Researcher: The target is a PLAT domain-containing protein from Cytophagales: MSKYTIMLQTPRKPKAGTNADVEARILGTHGASAWRVLDLPNVDDREQGSQDYYKLEFDDSFGDITGLELRVKKADEVGPEWLLETAYICRVSSRQLYKLPYNQWINPTSHTNWVFARLTSVQPEVLNESAFAVTNQFLW

The starting binder is a nanobody: QVQLVESGGGLVQVGGSLRLSCVVSGSVSSLFYIGWYRQAPGKRREMVADILLDFPPKYAGSVKGRFTISRDNAKKTSYLQMNNVKPEDTGVYYCRLNGRGDYWGQGTQVTVSS

In silico complex, binder last:
């Protein structure tokens, strides 16, 4: 099990945020991780303009990271639509930061059926130690 | 091989405006962090404004509402727009690029006169 931080950026646009149920898995060259619930207790995450940091452990048998898959379903009748600008994955042990641009709406219509979004990563940046000092939100 | 060159400094009257530029050259694929710092004589270098990733800019309290940081990724350039300048804004202004490495420019002098 290795430490990862997944960050989801919702842009500062009206109604961009969501109250839907969201789960994520990491995609790699050798398969995908298990699904994980993305939820921050006692925080109203995925509001317009938010950067939401989810600190998760994964079995990293998936190999080199190639992407992120999200699955989304309605939790309430109001406000399920989500505009997702970009995701980031940080492999904490190696200080690798993956950027996964998206800029698309995710529109769940059902409480029982998932809507899927697949994000493709760009080549990671390996960050020096001082870069982490300016943004410790990716660290555990 | 990465170089940061600031320009646009000089003499400006209290209440005036000035625009600083920082051009990044060399082997840089992206701008993870770009920041502007300043140093007055006898004081420590302090952060003025910065941009992290695609996040909204952050500002020191003393410049919020008066200064605006921006960047043009295609030109590998960051700008600091200084409006309504005050005598306490006098100092050497440095840009900082951080990510794979941590780099500083040579600085550009800003002098606010009454």
């Amino acid at each position: 099990m290795s430490k990862y931080t997944i960050m989801l950026q919702t842009p500062r646009k009206p109604k961009a945020g969501t109250n839907a149920d969201v789960e994520a898995r990491i995609l790699g060259t050798h398969g995908a991780s298990a699904w994980r619930v993305l939820d921050l207790p006692n925080v109203d995450d995925r509001e317009q303009g938010s950067q939401d940091y989810y600190k998760l452990e994964f079995d990293d048998s998936f190999g080199d990271i190639t992407g992120l898959e999200l699955r989304v379903k309605k939790a309430d009748e109001v406000g399920p639509e989500w505009l997702l600008e970009t995701a980031y994955i940080c492999r904490v042990s190696s200080r690798q930061l993956y950027k996964l641009p998206y800029n698309q709406w995710i529109n769940p219509t059902s409480h029982t059926n998932w809507v899927f979004a697949r994000l493709t990563s760009v080549q990671p940046e390996v960050l020096n130690e001082s870069a982490f000092a300016v943004t410790n939100q990716f660290l555990w | 091989q990465v170089q940061l060159v600031e320009s646009g400094g000089g003499l400006v009257q209290v209440g005036g405006s000035l625009r600083l530029s920082c051009v990044v050259s060399g082997s840089v694929s992206s701008l993870f962090y770009i920041g502007w710092y300043r140093q007055a004589p006898g004081k420590r270098r302090e952060m003025v404004a910065d941009i992290l990733l695609d996040f909204p800019p952050k500002y020191a309290g003393s410049v919020k509402g008066r200064f605006t940081i921006s960047r043009d990724n295609a030109k590998k350039t960051s700008y600091l727009q200084m409006n309504n300048v005050k005598p306490e804004d006098t100092g050497v202004y440095y840009c900082r690029l951080n990510g794979r490495g941590d780099y500083w420019g040579q600085g550009t002098q800003v002098t606010v006169s009454s």

Where do they meet?

Modeller: Across target strands, a loop and a helical stretch. The binder's CDR1 reaches the target's loop at Glu125, CDR2 covers strand residues including Tyr88, and CDR3 meets Asn128 and Ser130. Numbering is sequential along each chain, not an antibody scheme. All structures and binding effects here are predictions, not measurements.

Researcher: With the starting binder as the baseline, would the F32N, D54Y variant be preferred?

Modeller: No, the baseline is predicted to bind far better. Binder Phe32 packs against target Leu97, Leu127 and Ala131, while binder Asp54 hydrogen-bonds to target Tyr88 and pairs with Lys99. The variant has no reliable pose, so blaming lost packing or charge is an inference.

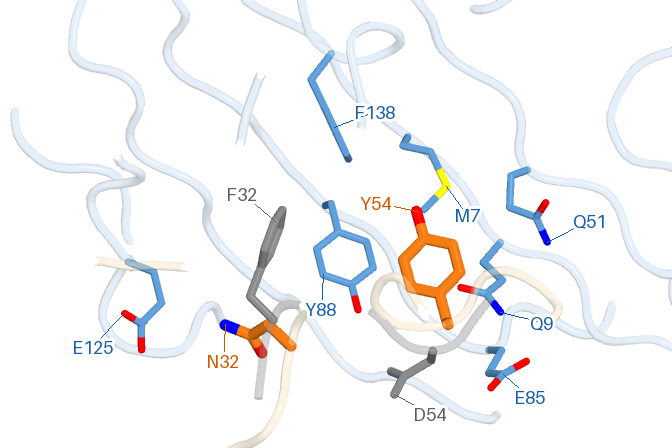
F32N and D54Y overlaid on the baseline pose, with old side chains gray, new ones orange and target residues, including Tyr88 and Glu125, blue. Throughout, dashed lines are the polar contacts of just the one model drawn; the text goes by what most predictions agree on, which may be fewer bonds.

Researcher: Does the S29R, F55N variant bind more tightly?

Modeller: No, predicted binding is far weaker. Binder Ser29 hydrogen-bonds to target Glu125, and binder Phe55 covers target Met7, Gln9 and Gln51. The new contacts are uncertain, but asparagine may cover that strand surface poorly.

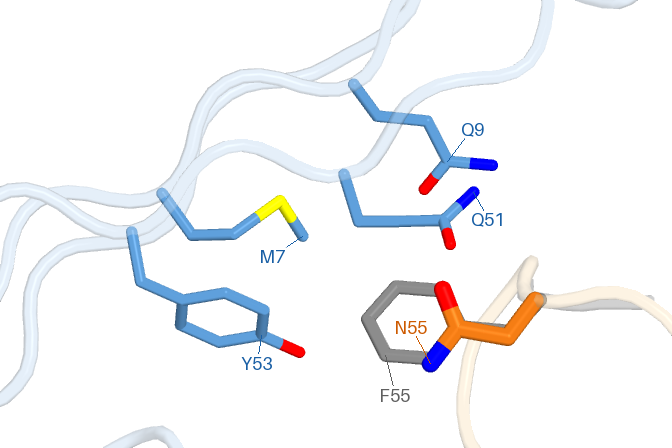
F55N overlaid on the baseline pose, near target Met7, Gln9 and Gln51.

Researcher: Weaker or stronger with F32E and F55R?

Modeller: Far weaker, as modelled, with no dependable placement. Both replacements put charges where aromatic rings pack, which probably suits those partly hydrophobic patches badly.

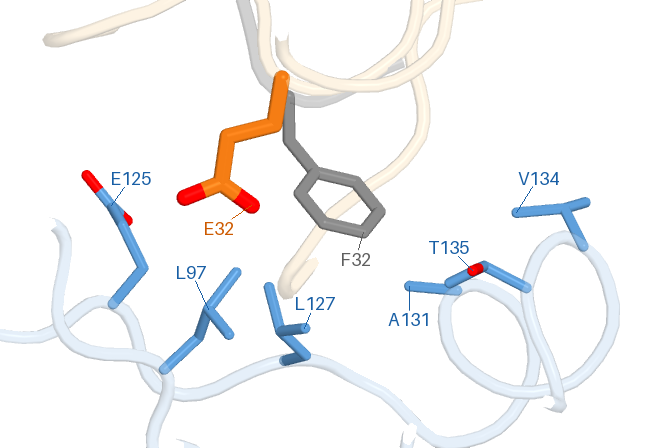
F32E overlaid on the baseline pose, near target Leu97 and Leu127.

Researcher: Can L52W with F55M be regarded as beneficial?

Modeller: No, it is predicted to be detrimental. Binder Leu52 rests against target Thr135. Tryptophan may crowd that spot and methionine lacks binder Phe55's flat ring, though the variant's geometry is unresolved.

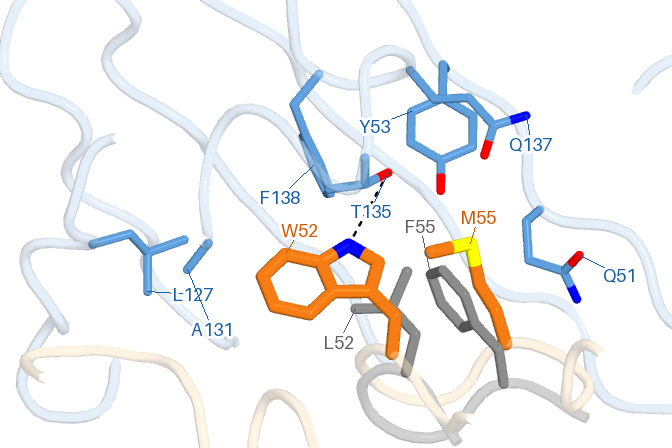
L52W and F55M near target Gln51, Thr135 and Phe138.

Researcher: Would S30D with L52Y be preferred?

Modeller: No, predictions strongly favor the baseline. Binder Ser30 hydrogen-bonds to target Glu125, which aspartate could repel, and tyrosine enlarges binder position 52. No trustworthy pose confirms either explanation.

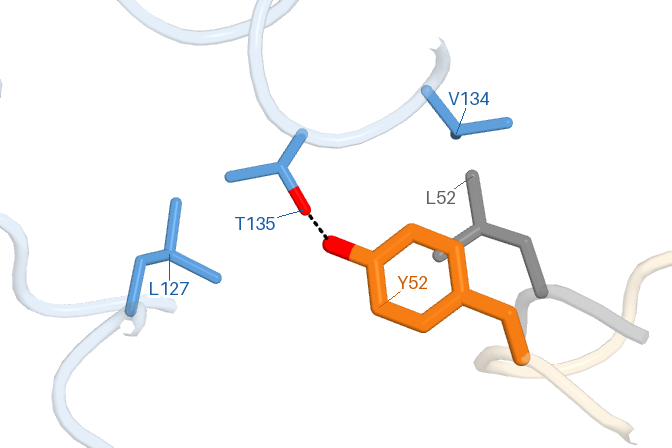
L52Y near target Leu127, Val134 and Thr135.

Researcher: Does the S29R, S30Y variant bind more tightly?

Modeller: Yes, far more tightly by prediction, and it becomes the baseline. Both binder serines originally hydrogen-bond to target Glu125. Now binder Arg29 holds it through its backbone and also bonds to target Gln123 and the Pro124 backbone, while binder Tyr30 lies against target Val122. This broader hold on the loop may explain the gain.

The pose also shifts. Binder Phe32 trades target Ala131 for Tyr88, Lys99 and Glu125, while binder Tyr33 and Leu52 leave target Val134 and Thr135, respectively.

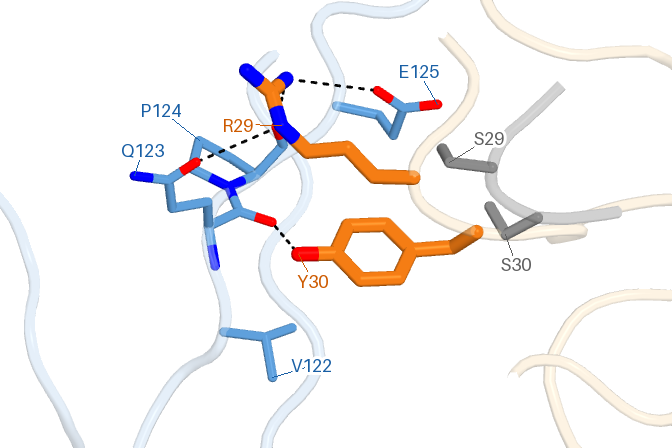
S29R and S30Y beside target Val122 through Glu125.

Researcher: Weaker or stronger with Y30S and L52F?

Modeller: Far weaker in the prediction, with uncertain placement. Serine removes the ring touching target Val122. Binder Leu52 now lies against target Phe132 and Ala133, where phenylalanine may fit poorly.

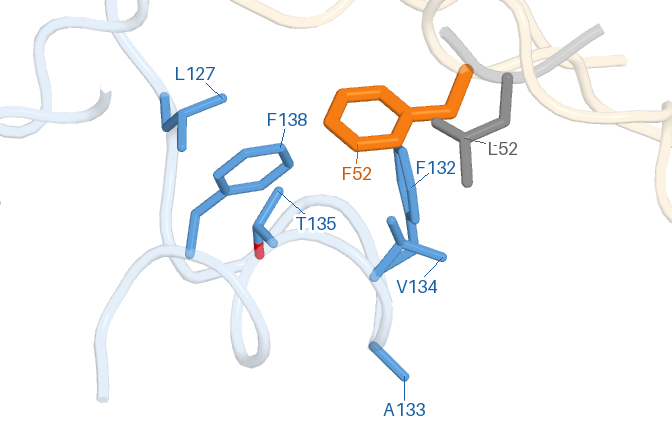
L52F near target Phe132 and Ala133.

Researcher: Is D54G with N98F beneficial?

Modeller: No, it is computed to be highly detrimental. Glycine cannot form the salt bridge to target Lys99, nor can a phenylalanine side chain hydrogen-bond to the target's Phe132 backbone, as binder Asn98 does. Either could matter, but the new contacts are unknown.

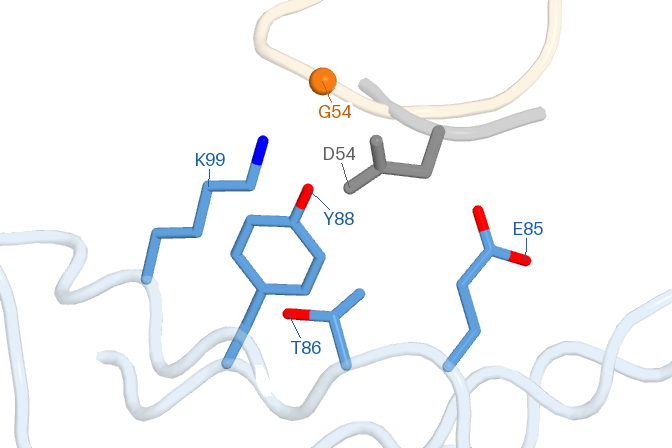
D54G near target Thr86, Tyr88 and Lys99.

Researcher: Would Y30F with D54Y be preferred?

Modeller: No, the baseline is expected to bind far better. The variant cannot be placed reliably. Phenylalanine keeps a ring for target Val122, so the lost charge opposite target Lys99 seems the likelier cause, though it is not isolated.

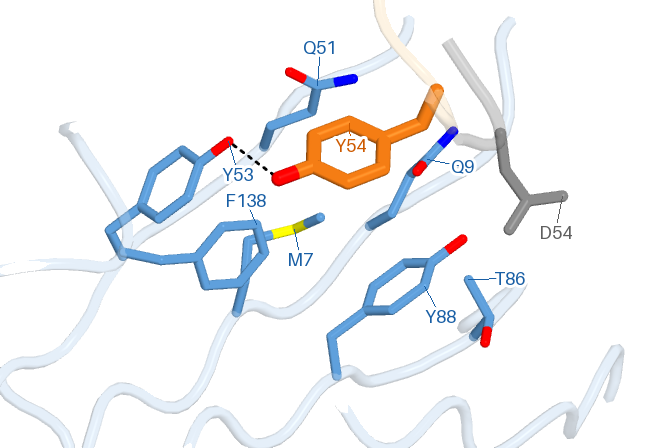
D54Y near target Thr86, Tyr88 and Phe138.

Researcher: Does the R29S, F32V variant bind more tightly?

Modeller: Yes, modelled binding is tighter, and both replacements carry forward. Binder Ser29 still holds target Gln123 and Glu125. Binder Val32 touches target Glu125 and Val134, giving up the ring's contacts with Tyr88, Leu97 and Lys99. Binder Tyr30 gains packing against target Tyr88 and hydrogen bonds to Glu125 and the Leu97 backbone, suggesting that valine leaves it room.

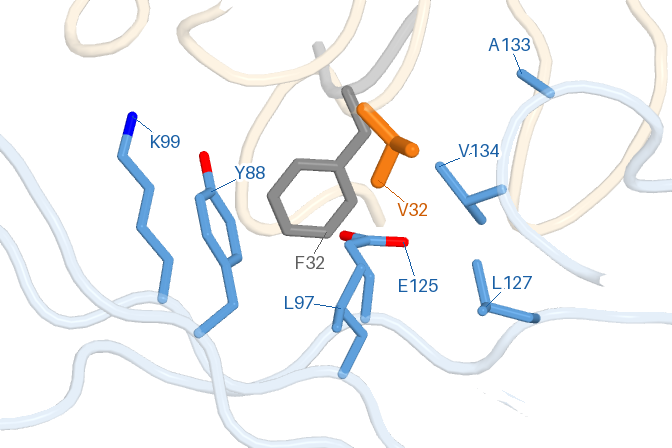
F32V near target Tyr88, Glu125 and Val134.

Researcher: Weaker or stronger with F55R and R96I?

Modeller: Predicted binding is far weaker. Binder Phe55 covers target Met7 and Gln51, and binder Arg96 leans on target Phe132. The new arrangement is unclear, but a charge may again substitute poorly for the ring.

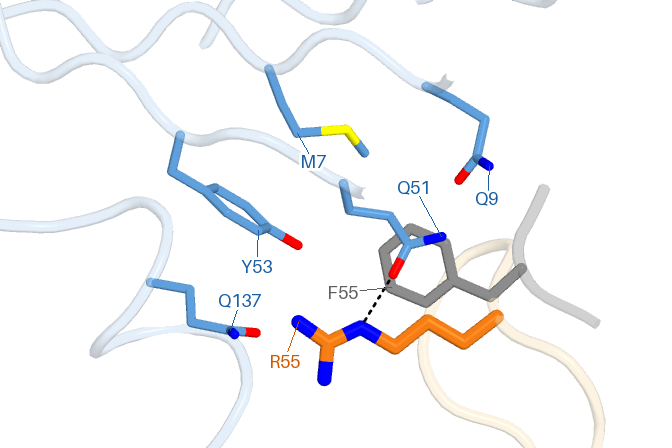
F55R near target Met7 and Gln51.

Researcher: Can D54E with R96Q be considered beneficial?

Modeller: No, the predicted loss is large. Binder Asp54 bonds to target Thr86, Tyr88 and Lys99, close to acidic Glu85. Glutamate keeps the charge but may overreach, while glutamine may weaken contact with target Phe132. Without a credible pose, both ideas are tentative.

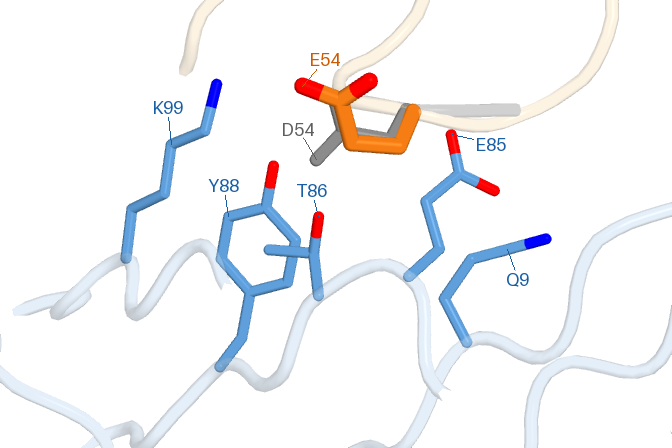
D54E overlaid on the baseline pose, near target Glu85, Tyr88 and Lys99.

Researcher: Would N98L with R100N be preferred?

Modeller: Yes, it is predicted to bind better and becomes the baseline. Binder Asn98's hydrogen bonds to the target backbone at Ser130 and Phe132 give way to leucine packing against Ser130, Ala131 and Val134. Binder Asn100 hydrogen-bonds to target Glu125, replacing arginine's salt bridge. Nonpolar contact with the helix may outweigh the losses, which include packing against target Phe132 and Ala133.

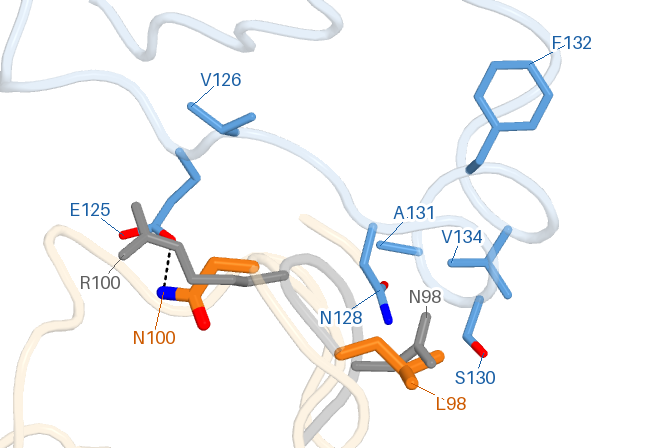
N98L and R100N near target Glu125, Ser130, Ala131 and Val134.

Researcher: Does the S29R, G101I variant bind more tightly?

Modeller: No, computed binding is far weaker. Binder Arg29 lacks serine's bond to the target's Gln123 backbone, and isoleucine, like glycine, only grazes target Asn128. Indirect effects may matter: binder Leu98 loses target Ser130 and Val134, and binder Asn100 loses its bond to target Glu125.

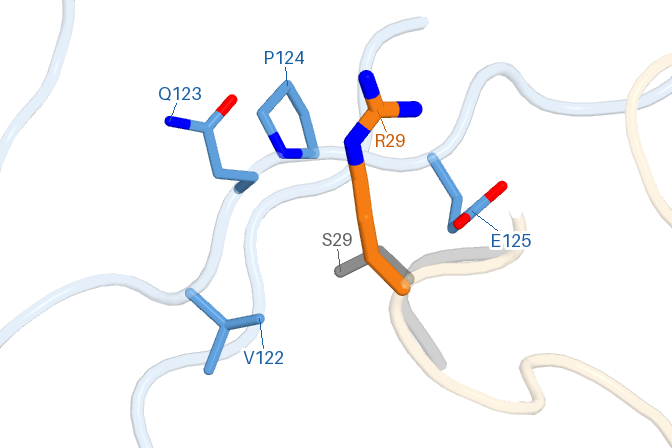
S29R near target Gln123 and Glu125.

Researcher: Weaker or stronger with V32H and L52R?

Modeller: Far weaker, by prediction. Binder Val32 now touches target Glu125 and Leu127, and binder Leu52 meets target Val134. Larger polar side chains may disrupt this packing, although their positions are uncertain.

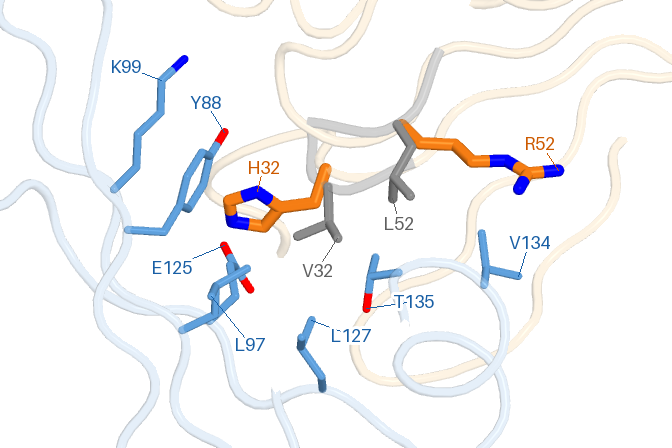
V32H and L52R near target Glu125, Leu127 and Val134.

Researcher: Is S29R with G101R beneficial?

Modeller: No, it is modelled as detrimental. Binder Arg29 bonds to the target backbone at Pro124 instead of Gln123, and binder Arg101 hardly reaches target Asn128. Binder Tyr30 loses target Val122, while binder Asn100 swaps its bond with target Glu125 for a backbone bond with Val126. Alongside Arg29, arginine at 101 costs less than isoleucine, which that position's contacts do not explain.

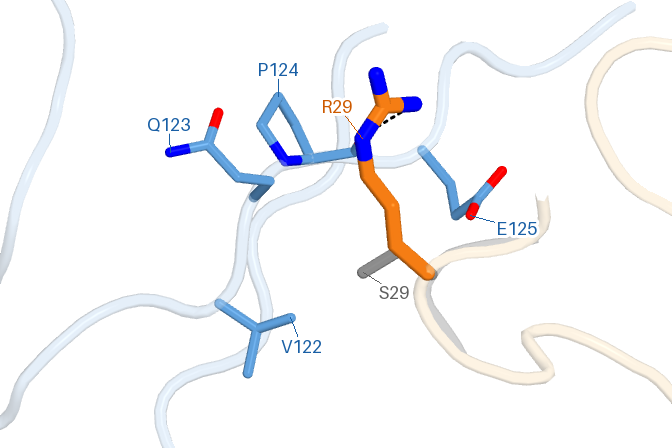
S29R beside target Val122 through Glu125.

Researcher: Would D54N with F55L be preferred?

Modeller: No, the baseline is predicted to bind better. Binder Asn54 hydrogen-bonds to target Glu85 and Tyr88, avoiding a like charge but forfeiting the Lys99 salt bridge. Binder Leu55 keeps target Gln51 but loses Met7, and binder Asn100 loses its bond to target Glu125. These losses apparently outweigh the relief.

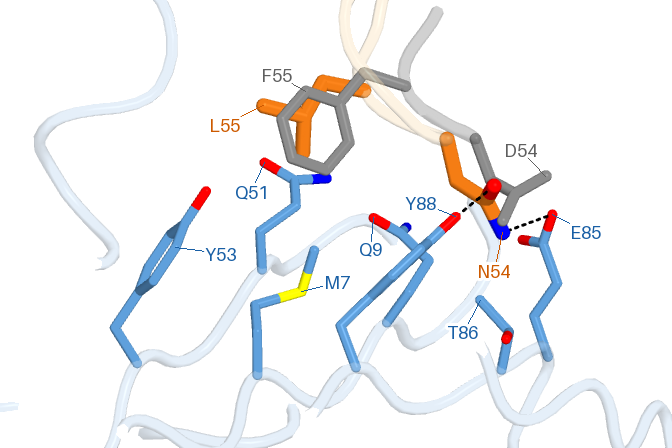
D54N and F55L near target Met7, Gln51, Glu85 and Tyr88.

Researcher: Which design is best overall?

Modeller: The one carrying S30Y, F32V, N98L and R100N, with a confidently modelled interface and far better predicted binding than the start: QVQLVESGGGLVQVGGSLRLSCVVSGSVSYLVYIGWYRQAPGKRREMVADILLDFPPKYAGSVKGRFTISRDNAKKTSYLQMNNVKPEDTGVYYCRLLGNGDYWGQGTQVTVSS

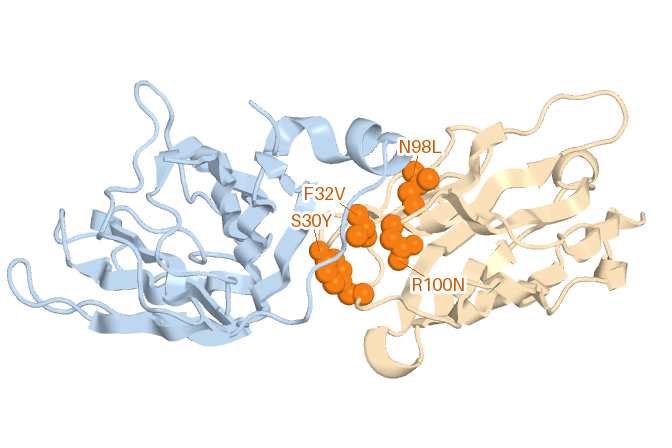
The final complex, with the target pale blue, the binder pale orange and side chains that differ from the start as orange spheres.

Researcher: What does this target want from a binder?

Modeller: Replacements come in pairs, so individual preferences are inferred. In CDR1, predictions favor tyrosine at 30, packing against target Tyr88, Lys99, Val122 and Glu125, with a compact hydrophobic residue at binder position 32. Serine suffices at 29, where arginine gives mixed results.

In CDR2, they favor a short acid at 54 for target Thr86, Tyr88 and Lys99, and an aromatic ring at binder position 55 for target Met7 and Gln51. In CDR3, they favor leucine at 98 against the helix, together with asparagine at 100 for target Glu125. Binder Tyr33, Leu53, Gly99 and Asp102 also make contacts but are untested.

Predictions disfavor variants that replace binder Asp54 or Phe55, enlarge Leu52, put polar side chains at 32, or combine Arg29 with bulk at 101.